A helical minibinder for a type I restriction enzyme domain

The surface covered by the binder was largely helical, with a patch of methionine, valine and tyrosine set among polar and charged side chains, many of them acidic. It belonged to a bacterial type I restriction enzyme endonuclease domain-containing protein, against which the 72-residue binder laid two helices. All structures and outcomes here were computed, and none was measured.

Target sequence: MLRRDRRYRFALPPVFACNNVRYRQEQILKEKAFYDILVRVRDNHSFPYAEEKCITLAKEIAKLVNDKAQYADWSTRDDIKSQLNMDLTVLLYRNGYPPEWDEEVFEKVMEQAENFKKNENE

Starting binder: SEEELSEEDEEEVEREVERLMRQLEKKMEDAMEEIAEQFGLSDDEKRRELRKMRRVRRKFTRKMLRKRRRRQ

Predicted structure:
Amino acid sequence: MLRRDRRYRFALPPVFACNNVRYRQEQILKEKAFYDILVRVRDNHSFPYAEEKCITLAKEIAKLVNDKAQYADWSTRDDIKSQLNMDLTVLLYRNGYPPEWDEEVFEKVMEQAENFKKNENE
Amino acid sequence: SEEELSEEDEEEVEREVERLMRQLEKKMEDAMEEIAEQFGLSDDEKRRELRKMRRVRRKFTRKMLRKRRRRQ
């Protein structure tokens, strides 16, 4: 008679909101950080912007930042920063994010992107 | 010593703003064509939105360059 050990079940967390954000690589962590920026700016300035749009927009911001921030000196080059600012402006506009807060979003995005670069350099 | 930009520094900032804005002009126009198509903007709406985009980007560019000069 083979008696099995207690069946070990890992109960899923009751907060299924985590299932909408999947962590597979560093890119997903960047998306989460940019998502938090968008939500904080939204809440600080009390304007409506859907949660799902924040998620989608954060993914696009992360992709955009990766394209521009892969260069070691990107944050000191005015031409690259101006280009990134323009690209971010277009992205926010196309997704209905209020343009009067794009400057604050950009500044927070730039600061976060520099923090990611520091952490990646062991 | 100085806390605000001199008139000469302000003039240089404006020249740099114009230079950067010229570099972005085609990108702004192309983006607005895409946005107009996506949202079905009339010609008048597209023109108005492009003017807003230019104004907002110029304001940001000026602020960025002013902030950089104050750090000097």

Each variant carried replacements in the parent sequence, meaning the best binder up to that point.

Leu24Tyr was predicted to weaken binding. Leu24, in the binder's first helix, had rested against target Gln83. The variant could not be placed reliably on the target, perhaps because the ring needed more room.

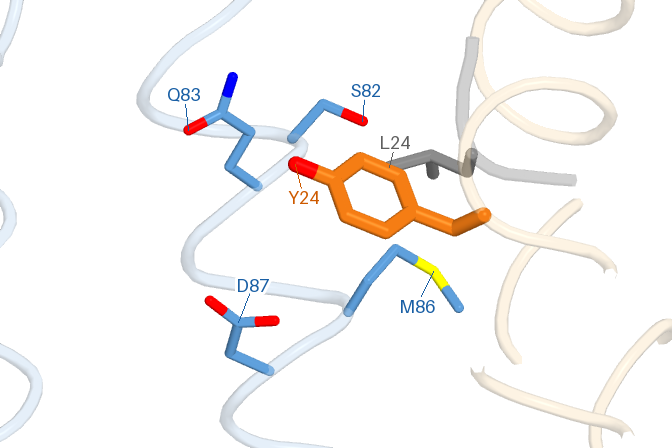
Leu24Tyr with target Ser82, Gln83, Met86 and Asp87, showing the old side chain in gray, the new in orange and target residues in blue. Only one of the repeated predictions is pictured each time, with dashes for its possible hydrogen bonds; the discussion ignores those that don't recur across predictions.

Ile35His underperformed in silico. This first-helix isoleucine had lain against target Tyr93 and Arg94. No convincing pose emerged with histidine, whose polar ring may have been a poor substitute for hydrocarbon there.

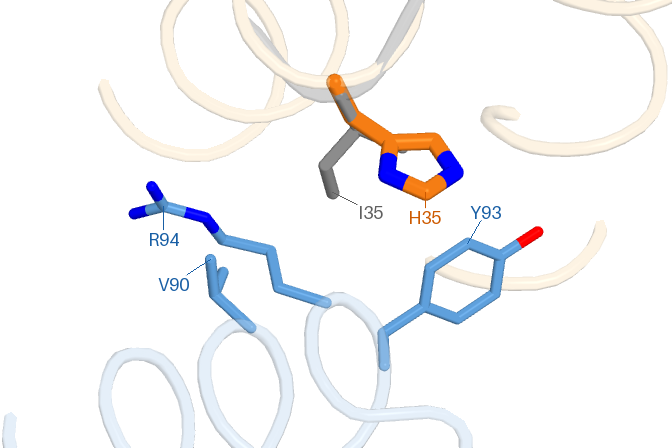
Ile35His, overlaid on the parent's pose, with target Val90, Tyr93 and Arg94.

Met28Tyr + Glu34Tyr + Glu49Val + Phe60Ser was a far poorer predicted binder. The original residues had, respectively, touched target Met86, paired with Arg94, hydrogen-bonded to Tyr93 and covered Asn85 and Phe106. The variant's placement was uncertain, and no single replacement could be blamed.

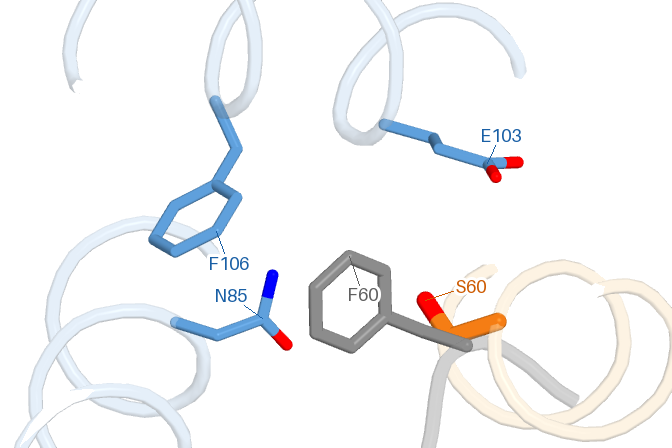
Phe60Ser, overlaid on the parent's pose, with target Asn85, Glu103 and Phe106.

Leu65Tyr left computed binding about the same and was not kept. The second-helix leucine had touched target Asp78, whereas tyrosine found no steady partner. Binder Leu24 and Ala31 also lost contact with target Gln83 and Val90, at no evident cost.

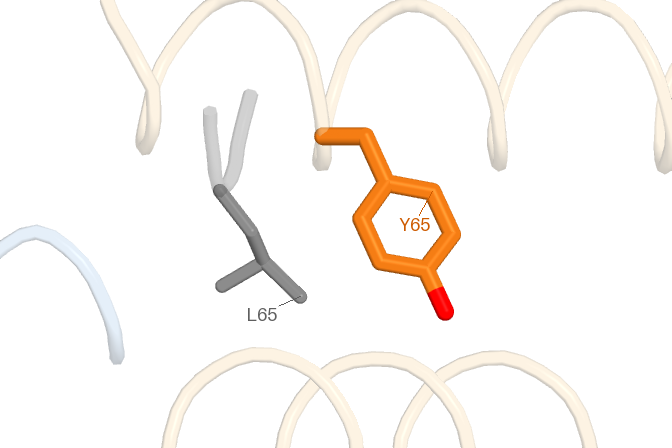
Leu65Tyr, with the parent overlaid on the new pose and no target residue near enough to draw.

With Ile35Thr, computed binding went down. Isoleucine's contacts with target Tyr93 and Arg94 gave way to an uncertain pose. Together with the histidine result, this suggested that the position needed a substantial nonpolar side chain.

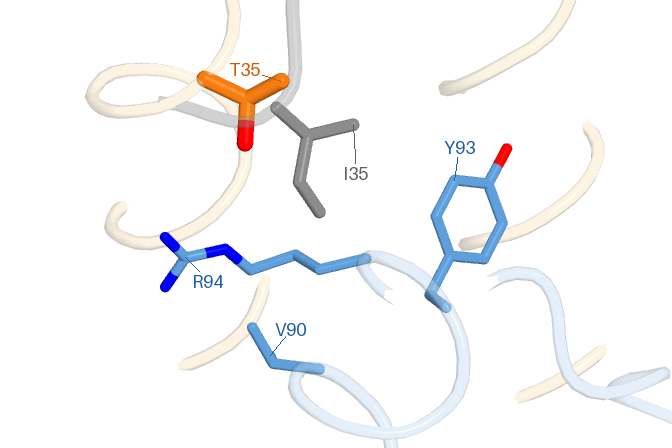
Ile35Thr, overlaid on the parent's pose, with target Val90, Tyr93 and Arg94.

Thr61Leu was predicted to strengthen binding greatly and became the parent sequence. Threonine, in the second helix, had only grazed target Ser82, while leucine settled against it. Its longer reach probably filled a gap, and leucine also favors a helix more than threonine does. The gain came even though binder Glu16 now sat near the like-charged target Asp78.

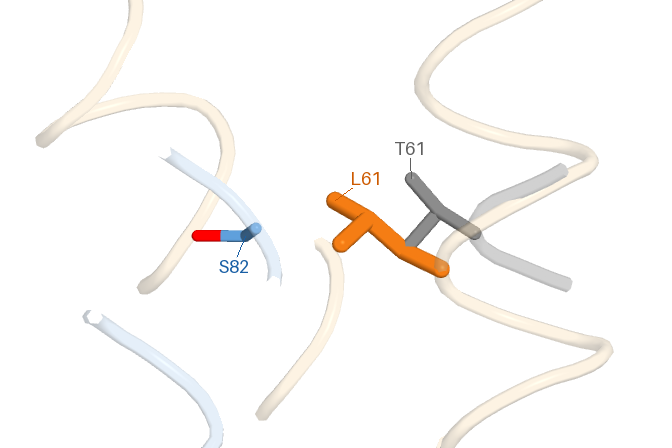
Thr61Leu with target Ser82.

Lys63Arg made no appreciable difference in silico, so the parent sequence stood. The second-helix lysine had leaned on target Glu103 and formed a salt bridge with it. Arginine bridged to both Glu103 and Glu107 but lost the close packing. Exposed ion pairs compete with water, which may explain why another added little.

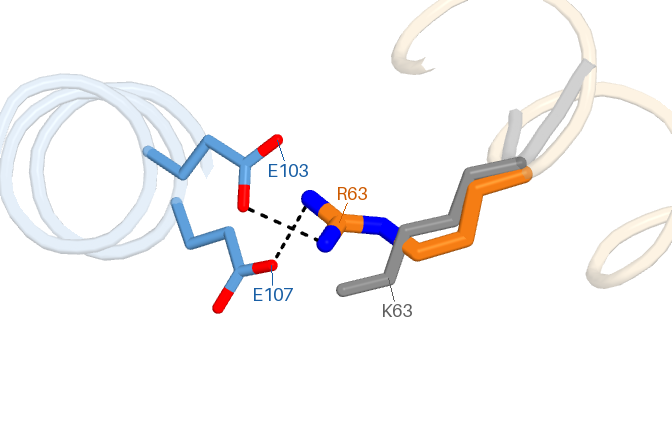
Lys63Arg with target Glu103 and Glu107.

Lys27Tyr + Glu49Gly + Met53Phe + Arg57Glu sent computed binding sharply down. Position 27 traded its salt bridge with target Asp87 for a hydrogen bond, glycine lost the hydrogen bond to target Tyr93, and position 57 let go of target Thr89. Phenylalanine reached more of the target, and new salt bridges formed elsewhere, without compensating. Glycine may also have loosened the second helix.

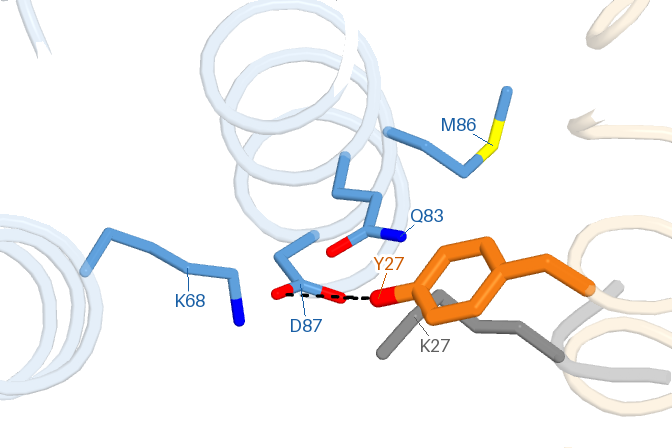
Lys27Tyr with target Lys68, Gln83, Met86 and Asp87.

Met64Trp was a poorer predicted binder. Late in the second helix, both side chains lay against target Asp78 and Lys81, so the contacts did not explain the decline.

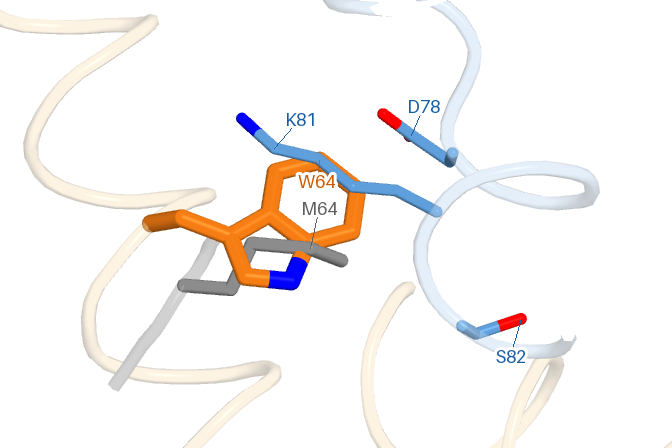
Met64Trp with target Asp78, Lys81 and Ser82.

Lys27His underperformed by a wide margin in silico. Although close to the positive target Lys68, the first-helix lysine had stretched along target Gln83, Met86 and Asp87, forming a salt bridge with the last. Histidine kept only Met86. Shorter and mostly uncharged, it presumably could not sustain the ion pair.

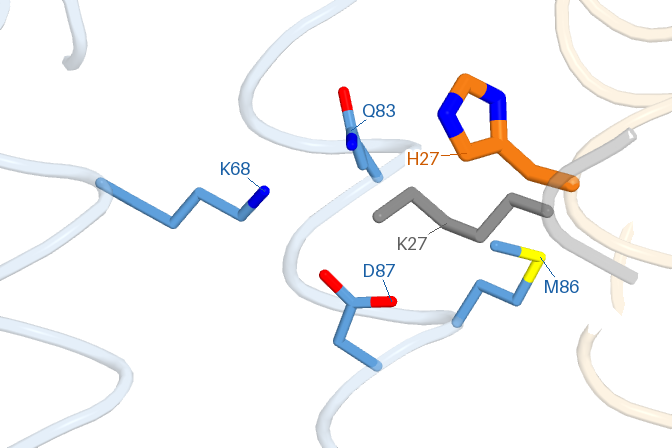
Lys27His with target Lys68, Gln83, Met86 and Asp87.

Ile35Met + Glu49Arg + Arg57Ile + Leu61Ile was predicted to weaken binding. Positions 35 and 61 kept their partners, but position 49 lost its hydrogen bond to target Tyr93, and position 57 lost those to target Asn85 and Thr89. These polar losses were a plausible cause, though none was tested alone.

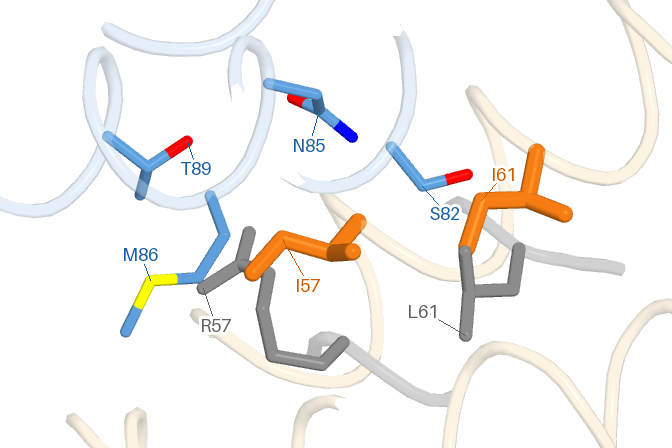
Arg57Ile + Leu61Ile with target Ser82, Asn85, Met86 and Thr89.

Arg57His outperformed the parent sequence in silico and was carried forward. Arginine had hydrogen-bonded to target Asn85 and Thr89. From the same spot in the second helix, histidine bonded to Ser82 and Asn85 while staying against Met86. Its compact ring, able to donate and accept hydrogen bonds, apparently suited these neutral polar partners better.

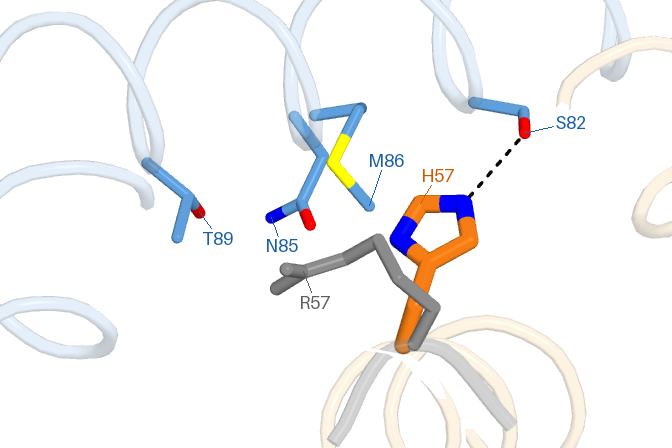
Arg57His with target Ser82, Asn85, Met86 and Thr89.

Glu4Asp + Gln38Lys + Met53Ile + His57Met was a much poorer predicted binder, with no dependable pose. Binder Glu4 had lacked a steady partner, but Gln38 had hydrogen-bonded to target Arg94, and Met53 had touched target Met86. Methionine could not reproduce histidine's hydrogen bonds, and lysine may have repelled Arg94, although these effects could not be separated.

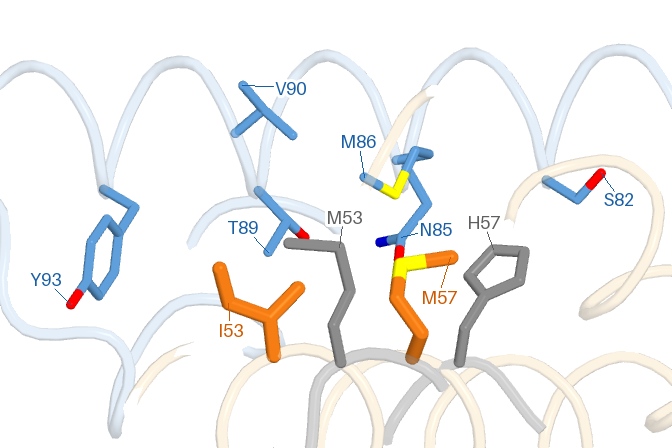
His57Met + Met53Ile with target Ser82, Asn85, Met86, Thr89, Val90 and Tyr93.

For Glu16Pro + Glu34Pro + Ile35Met + Phe39Tyr, computed binding fell steeply. Binder Glu16 had been near target Asp78, Glu34 had paired with target Arg94, and the other two had covered target Tyr93 and Arg94. The variant found no clear placement, most likely because two prolines disrupted the first helix.

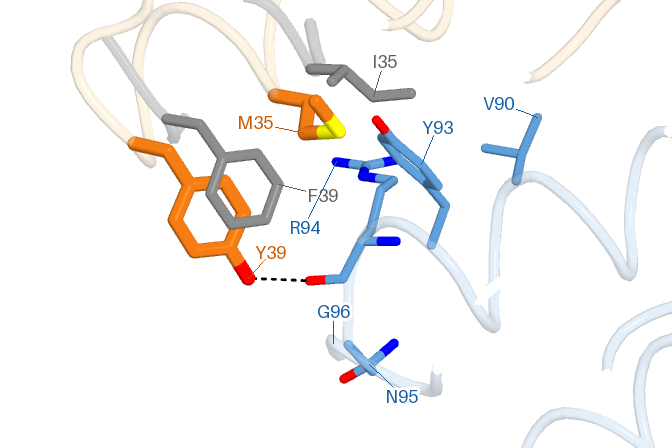
Ile35Met + Phe39Tyr with target Val90, Tyr93, Arg94, Asn95 and Gly96.

Glu3Pro left predicted binding essentially unchanged and was set aside. Neither residue engaged the target steadily, and in the binder's opening loop proline presumably had no helix to disturb.

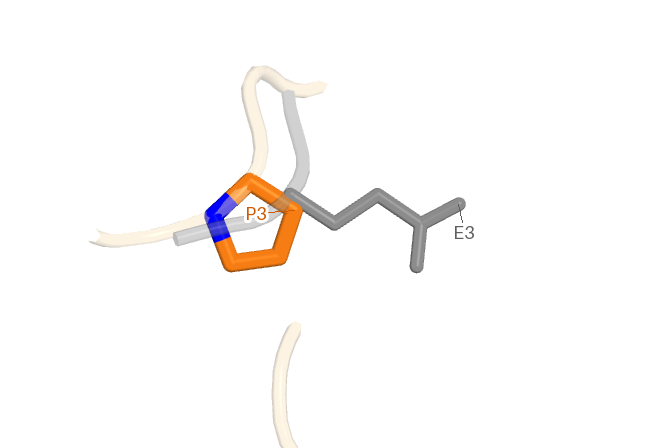
Glu3Pro, with no target residue near enough to draw.

Leu24Asn + Leu41Trp + Lys52Arg + Lys59Arg was a better predicted binder and became the parent sequence. Leucine at 24 had touched target Ser82 and Gln83, whereas asparagine hydrogen-bonded to Ser82 and met Met86. The other three positions had lacked steady partners. Now the loop tryptophan lay against target Tyr93, while in the second helix Arg52 hydrogen-bonded to the backbone of target Pro99 and Arg59 formed a salt bridge with target Glu103. Binder Met53 and Val56 gained contacts too. The broader footprint probably outweighed a few losses elsewhere, but the credit belonged to the set.

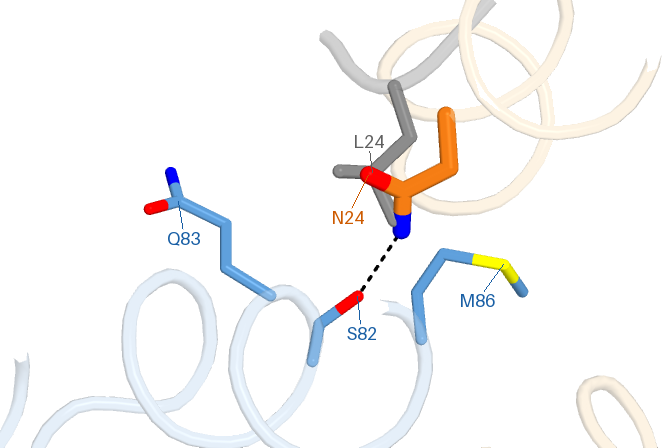
Leu24Asn with target Ser82, Gln83 and Met86.

Arg68Lys roughly matched the parent sequence in silico and was not adopted. Near the end of the second helix, lysine lost arginine's packing against target Asp78 but preserved the salt bridge, suggesting that either positive side chain would serve.

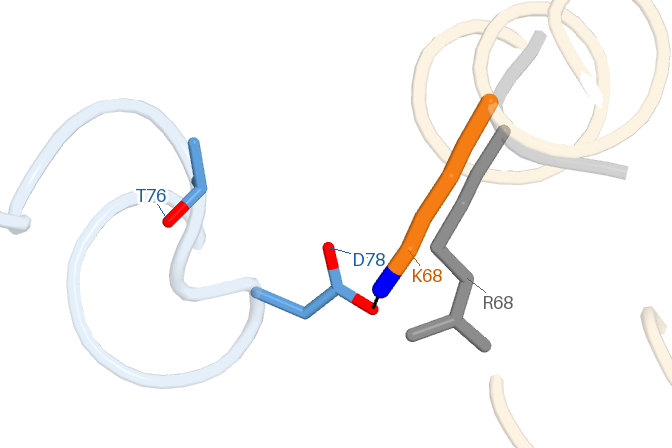
Arg68Lys with target Thr76 and Asp78.

Lys27Arg + Gln38Glu + Met53Ile + Leu65Phe was predicted to weaken binding greatly. Arginine retained the salt bridge to target Asp87, and phenylalanine reached target Asp78, which leucine had only brushed. However, glutamate lost the hydrogen bond to the backbone of target Arg94, and isoleucine lost target Met86. Both could have mattered, since glutamate lacks glutamine's donor group and isoleucine lacks methionine's reach, but neither was isolated.

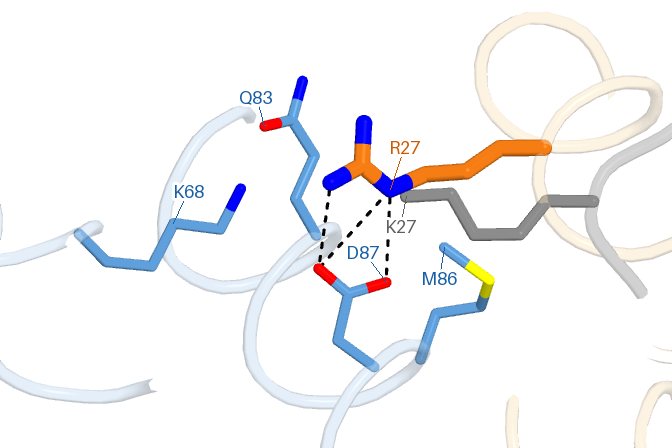
Lys27Arg with target Lys68, Gln83, Met86 and Asp87.

The best design overall carried Leu24Asn + Leu41Trp + Lys52Arg + Arg57His + Lys59Arg + Thr61Leu. It was a far better predicted binder than the start, with a confidently modelled interface.

Final binder: SEEELSEEDEEEVEREVERLMRQNEKKMEDAMEEIAEQFGWSDDEKRRELRRMRRVHRRFLRKMLRKRRRRQ

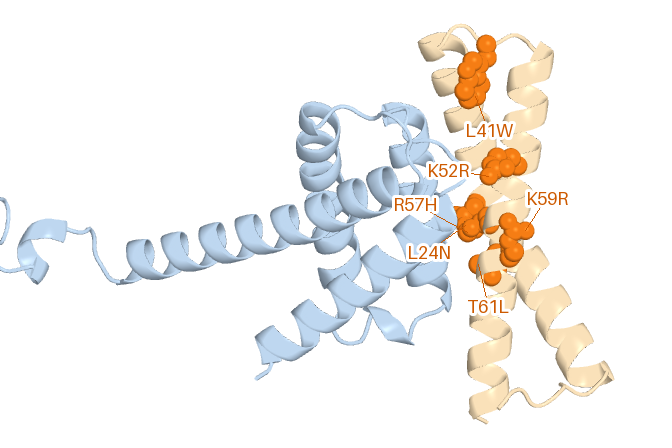
The final complex, with the target in pale blue, the binder in pale orange and side chains that differ from the start as orange spheres.

The predictions favored a close fit around target Ser82, Asn85 and Met86, flanked by complementary charges. The clearest evidence supported binder Leu61 against target Ser82, His57 hydrogen-bonding to target Ser82 and Asn85, Lys27 paired with target Asp87, and nonpolar Ile35 against target Tyr93 and Arg94. Binder Asn24, Trp41, Arg52 and Arg59 were favored as a group. Support for keeping binder Met28, Met53 and Phe60 for packing, and Glu34, Gln38 and Glu49 for polar contacts, came only from combined replacements. Facing the target's acidic residues, binder positions 63 and 68 accepted either lysine or arginine.

The predictions disfavored tyrosine at binder position 24, tryptophan at 64, polar residues at 35, loss of the positive charge at 27, and combinations that put proline or glycine inside the helices. Extra bulk or another salt bridge did not by itself ensure better computed binding.